Tuning a minibinder against a 2'-5' RNA ligase superfamily protein

The most distinctive residue at this site is a loop arginine, which offers a positively charged tip for polar partners and a long stem for nonpolar ones. It belongs to our target, a 2'-5' RNA ligase superfamily protein from the Rhizobium/Agrobacterium group.

Target sequence: MKTRQPLILTARIAKKDLEPFERLRKTHFPPDRNFLHAHLTMFHRLPGEYRARIEEQLHLNAQATEVIAADVSGLRHLGAGVAFSITSPALLEIRAELKAGFLSWLGPQDMQPWRPHITVQNKSSKAEADELYRTLDQKHQPHLINITGLDLWEYLGGPWRHTANSPFSTSA

Starting binder, 82 residues: MTVEEAFVLFVDGKIDLNEFMLHLDSKYLDQNEKADVLISLVKKYVSKMTKEQKEELKFEVDWMKKKPELIPKVDKILKLLN

Predicted structure:
């Protein structure tokens, strides 16, 4: 058996709320470098050998979590691209709970203060990023998106393979 | 793609460090073996790395010191990046 592939955790965004970011990403992310759909990463690298334990924790936390409203609250210039900042105390809370459970496995990037975001352009020139940032800043309207669960992915050397979904509970 | 090919892509600015580390982790479970691979790659390519890439990798590998058995190899990597 091959070594178990490392894992990535994303927040699941309702499909209708994700579509505008997906369109922007398709337009502005260089196509020869764009292997992924639009996404909101929660943990960038988790150990694949602990997948069963990670999935169990995700299911437990998700069962205790109702669908989260999150604010698309601003823009971030990435130097080589642009992302939207996402603001949600409830999302920060569940991420902190998961972080405590994953603590011994986390690398330095996932230990930094987490600033949730959805990237629509990266790996571009600074000039292209400056132009997109200006365009989006003029048009940006703060709005809400729904976060409906947690998605776990295997890293496959560029593309990601979906391996688990842990849905949040719906309001009674 | 090999780990060396992924490192070259990182040095060329075509992938970020986290993507390289994902690739390294996909090929090696043994932490000592990962550290040995990193030593070899840094020896070979450090002259082509930017200051920013060196600082980024220093931060990543310094984190590996939380496993005391890796400290001698991590110190070797850090010295090569200076």

All structures and binding effects here are computed, with no experimental test behind them. At the start, binder helix 2 lies against the target's Pro6, Arg45 and Tyr155, while helix 4 meets the target around Pro108. Each candidate mutates the parent sequence, meaning the best binder so far, and is compared with it.

The first candidate is His23→Val/Tyr28→Gly/Trp63→Phe. His23 in helix 2 rests on target Tyr155, and loop residue Tyr28 has no steady contact. Trp63 in helix 4 hydrogen-bonds to the target's Leu106 backbone and covers its Gly107, Pro108 and Met111. If we introduce these mutations, we see tighter predicted binding, and all three enter the parent sequence. Val23 and Phe63 keep the packing, although the tryptophan's hydrogen bond goes, as do the contacts of binder Asn18 with target His44 and binder Ser26 with target Pro6. The backbones of binder Asp25, Gly28 and Leu29 now hydrogen-bond to target Thr3. Glycine's flexibility may let the loop settle there, but no mutation is isolated.

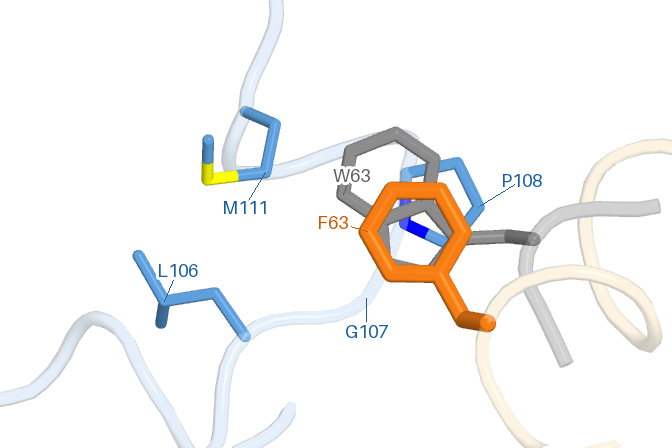
Trp63→Phe beside target Leu106, Gly107, Pro108 and Met111, with the old side chain gray, the new one orange and target residues blue. The close-ups each come from a single predicted structure, whose polar contacts are dashed; the discussion ignores those that don't recur across predictions.

Glu60→Ala changes a helix 4 residue that forms a salt bridge with target Arg45 and touches target Pro108. The model says this greatly weakens the interface. No reliable bound arrangement emerges, probably because alanine cannot replace the charge pairing.

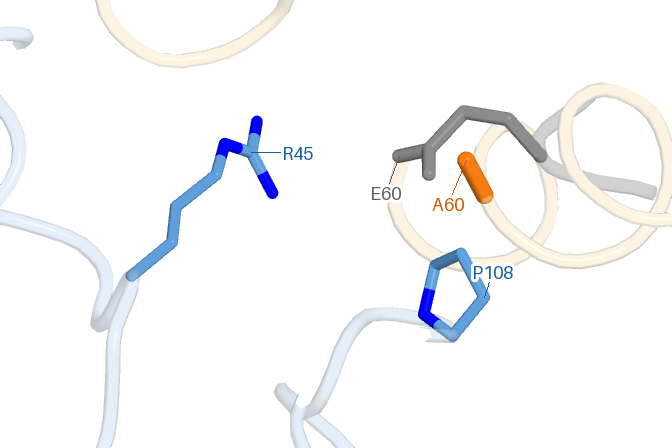
Glu60→Ala with target Arg45 and Pro108.

Phe63→Tyr adds a hydroxyl to the ring covering target Gly107, Pro108 and Met111. With this mutation, the complex is expected to form less readily. Tyr63 only grazes target Leu106, suggesting that a polar tip sits poorly on this largely nonpolar patch.

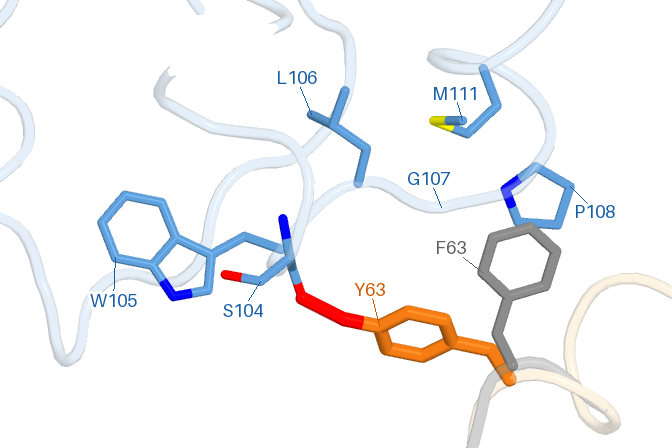
Phe63→Tyr with target Ser104 through Pro108 and Met111.

Leu29→Asn alters a loop residue whose backbone hydrogen-bonds to target Thr3. The predicted change in binding is a large decrease. Asn29 lies against target Glu49 instead, and binder residues 25, 28 and 29 all lose their bonds to that threonine, although binder Ser26 regains target Pro6. The small polar side chain probably favors another loop shape.

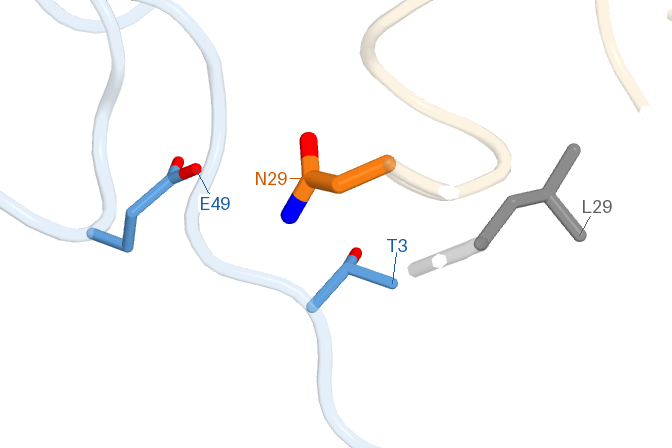
Leu29→Asn with target Thr3 and Glu49.

Met21→Arg replaces a helix 2 side chain lying against target Arg45. If we introduce it, we see much looser modeled binding. Arg21 still touches that arginine, bringing like charges together, and binder Gly28 loses its bond to target Thr3. Repulsion is the likely cause.

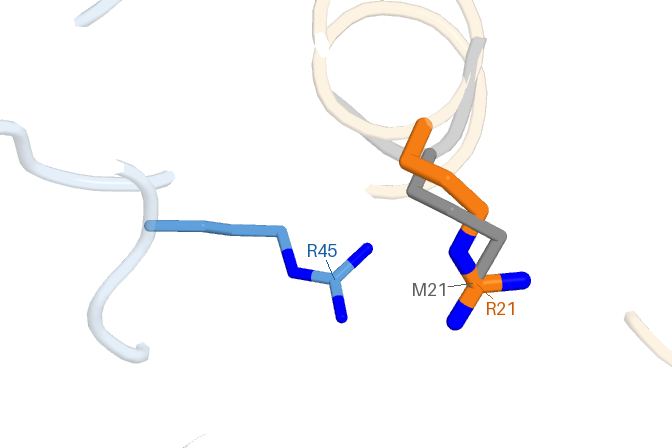
Met21→Arg with target Arg45.

Asn18→Asp changes a helix 2 residue that hydrogen-bonds to target Arg45 and contacts target Gln109. The model says the interface becomes far weaker, and it cannot place the binder with confidence. An acid near arginine sounds attractive, so perhaps the neutral amide matters, but there are no contacts to confirm that.

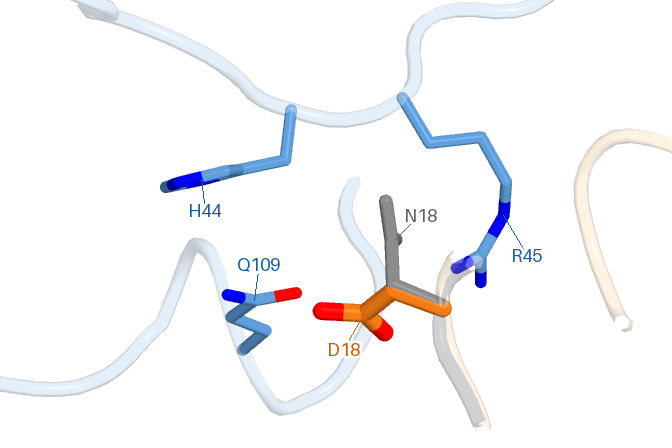
Asn18→Asp laid onto the parent's pose, with target His44, Arg45 and Gln109.

Asp25→Leu/Phe59→Asn/Glu60→Asp spans helices 2 and 4. Both original acids form salt bridges with target Arg45. Asp25 also meets target Thr3 and Pro6, while Phe59 and Glu60 touch target Pro108. The complex is predicted to form about as readily, and the parent sequence stays. Leu25 keeps the backbone bond and nestles against target Thr3, Pro6 and Arg45, Asn59 still reaches the target's Pro108, and Asp60 preserves the glutamate's contacts. Added packing may offset the salt bridge lost at position 25.

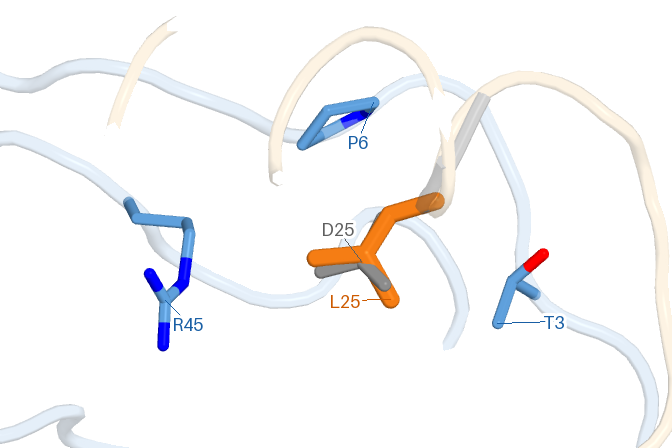
Asp25→Leu with target Thr3, Pro6 and Arg45.

Leu29→Trp enlarges the loop residue whose backbone pairs with target Thr3. The computed change in binding is essentially none, so leucine stays. Trp29 makes the same backbone bonds. Unlike asparagine, both of these bulky hydrophobic residues seem to support the loop's shape.

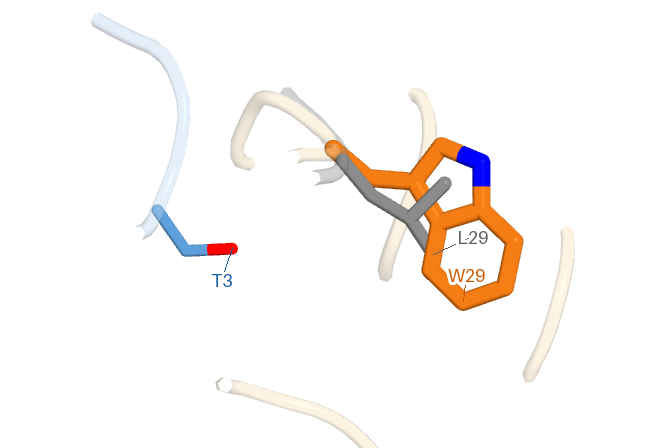
Leu29→Trp with target Thr3.

Next comes Leu22→Met/Gly28→Glu/Phe63→Tyr. Leu22 in helix 2 sits among target Pro6, Arg45 and Tyr155, Gly28 bonds to target Thr3, and Phe63 covers the target's Pro108 patch. If we introduce all three, predicted binding is much looser. Met22 adds target Ile8, Glu28's backbone switches to target Lys2, Tyr63 loses target Gly107, and binder Val23 leaves target Tyr155. Tyr63 is already unfavorable alone, and the other changes probably add to the cost.

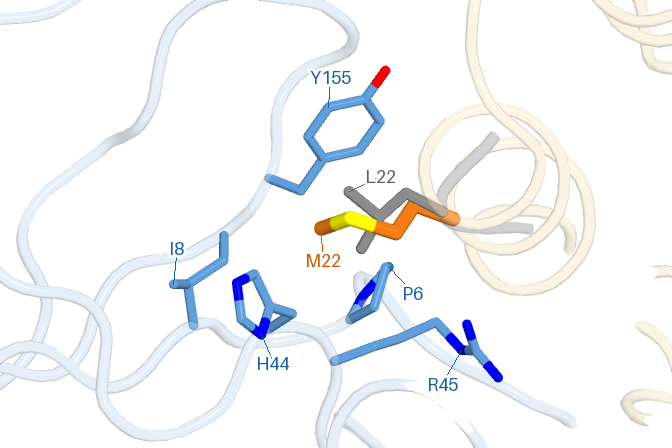
Leu22→Met with target Pro6, Ile8, His44, Arg45 and Tyr155.

Leu22→Met/Asp30→Asn/Ile71→Thr changes that same leucine, a loop aspartate brushing target Met1 and Lys2, and a helix 5 residue without steady target contact. The model says this weakens the interface. Met22 again gains target Ile8 while binder Val23 loses target Tyr155, and contacts at positions 30 and 71 are unchanged. The repeated pattern suggests that methionine disturbs its neighbor's packing, though it is never tested alone.

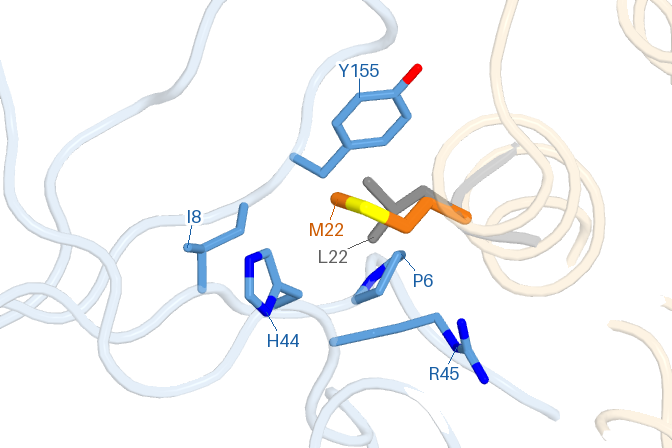
Leu22→Met amid target Pro6, Ile8, His44, Arg45 and Tyr155.

Leu22→Val/Gly28→Ser/Glu60→Tyr alters the leucine beside target Pro6, the glycine bonded to target Thr3 and an acid paired with target Arg45. The complex is expected to form far less readily, and no dependable pose appears. Losing the acid could suffice, as with Glu60→Ala, but the effects cannot be separated.

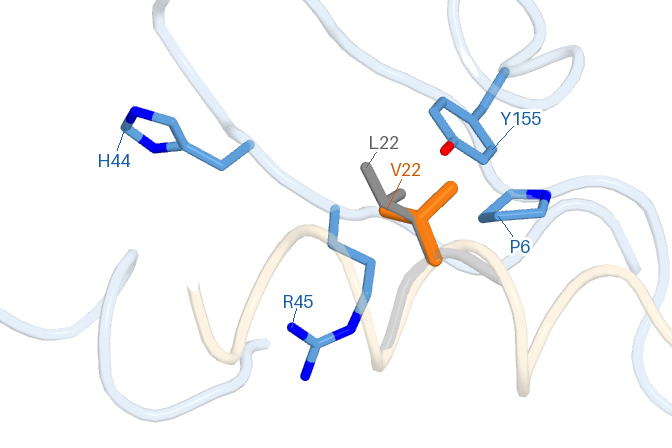
Leu22→Val laid onto the parent's pose, with target Pro6, His44, Arg45 and Tyr155.

Now take Met1→Ile/Glu19→Val/Asp25→Gln. Binder Met1 skims target Gly157, Glu19 in helix 2 hydrogen-bonds to target Tyr155, and Asp25 meets target Thr3, Pro6 and Arg45. Predicted binding shows a large decrease, and the binder's placement becomes uncertain. Since an earlier candidate tolerates leucine at 25, losing Glu19 is a plausible cause, though glutamine may bring its own problems.

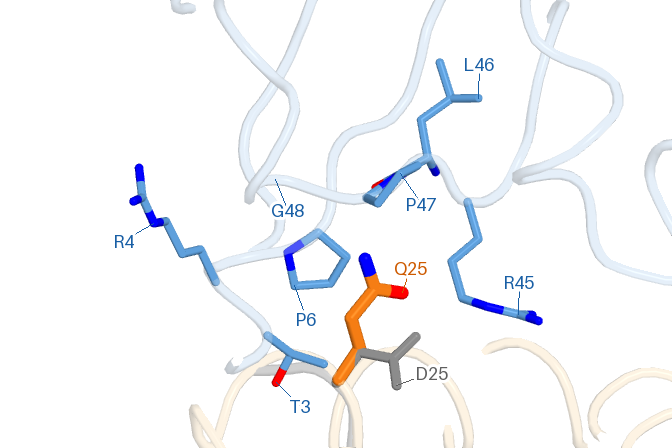
Asp25→Gln laid onto the parent's pose, with target residues including Thr3, Pro6 and Arg45.

Asn18→Leu replaces the amide that contacts target Arg45 and Gln109. If we introduce it, we see much looser computed binding, with no trustworthy pose. Leucine's side chain cannot hydrogen-bond and aspartate's cannot donate, so both results fit a need for a neutral polar group.

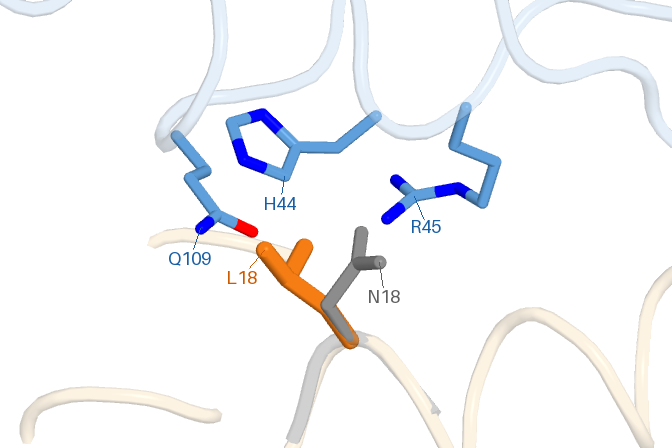
Asn18→Leu laid onto the parent's pose, with target His44, Arg45 and Gln109.

Phe59→Met swaps the helix 4 ring resting on target Pro108. The model says this strengthens the interface, and Met59 joins the parent sequence. It touches the same proline, while binder Lys34 in helix 3 comes near the like charge of target Arg45. A flexible side chain may fit better, but the contacts do not explain the gain.

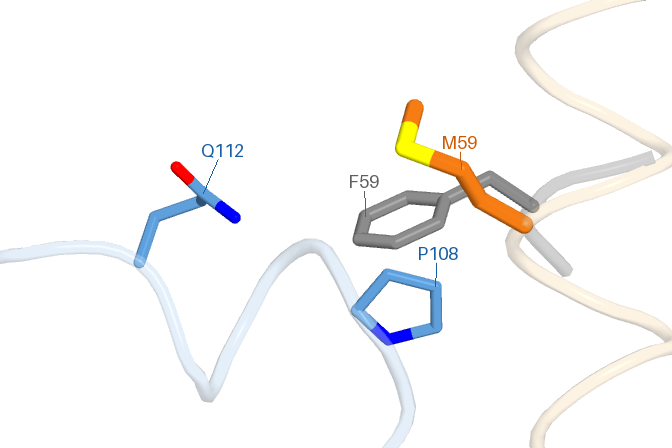
Phe59→Met with target Pro108 and Gln112.

Consider Ser26→Phe/Leu29→Gly/Gln31→Ser. Ser26 in helix 2 lightly touches target Gln5 and Pro6, Leu29 bonds to target Thr3, and Gln31 in helix 3 brushes target Met1 and Thr3. The complex is predicted to form less readily. Phe26 spreads over target Gln5, Pro6 and Tyr155 through Gly157, but Gly29 and Ser31 have no steady contact, and the backbone bonds to target Thr3 vanish. Releasing the loop apparently outweighs both the new packing and the retreat of binder Lys34 from target Arg45.

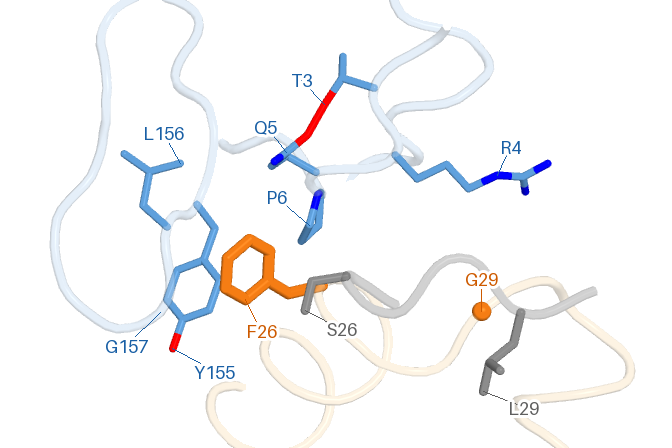
Ser26→Phe/Leu29→Gly with target Thr3 through Pro6 and Tyr155 through Gly157.

The best design overall carries His23→Val/Tyr28→Gly/Phe59→Met/Trp63→Phe. It is predicted to bind far better than the start, with a confidently modeled interface.

Final sequence: MTVEEAFVLFVDGKIDLNEFMLVLDSKGLDQNEKADVLISLVKKYVSKMTKEQKEELKMEVDFMKKKPELIPKVDKILKLLN

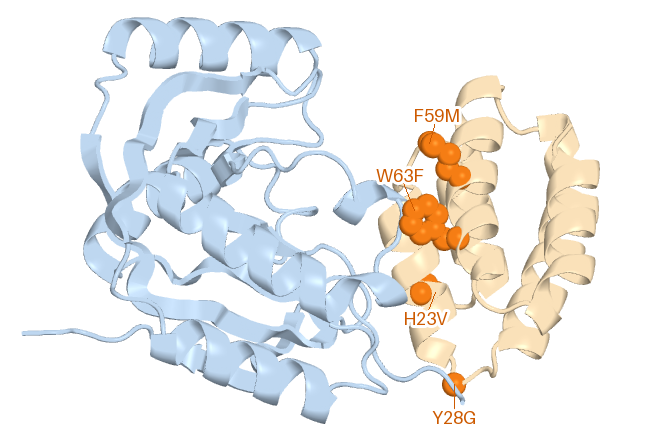
The final complex, with the target pale blue, the binder pale orange and side chains that differ from the start as orange spheres.

The predictions favor a binder that surrounds target Arg45 with a neutral amide at 18, an acid at 60 and nonpolar side chains at 21 and 22, preferably leucine at 22. Aspartate at 60 and leucine at 25 are tolerated in the combination tried. Against the target's Pro108 patch, the predictions prefer methionine at 59 and phenylalanine at 63, while binder Glu19 and Val23 attend to target Tyr155. They also favor a loop whose backbone holds target Thr3, seen with glycine at 28 and a bulky hydrophobic residue at 29. What they discourage is arginine at 21, tyrosine at 63, aspartate or leucine at 18, losing the acid at 60, and trading the loop's hydrogen bonds for extra packing.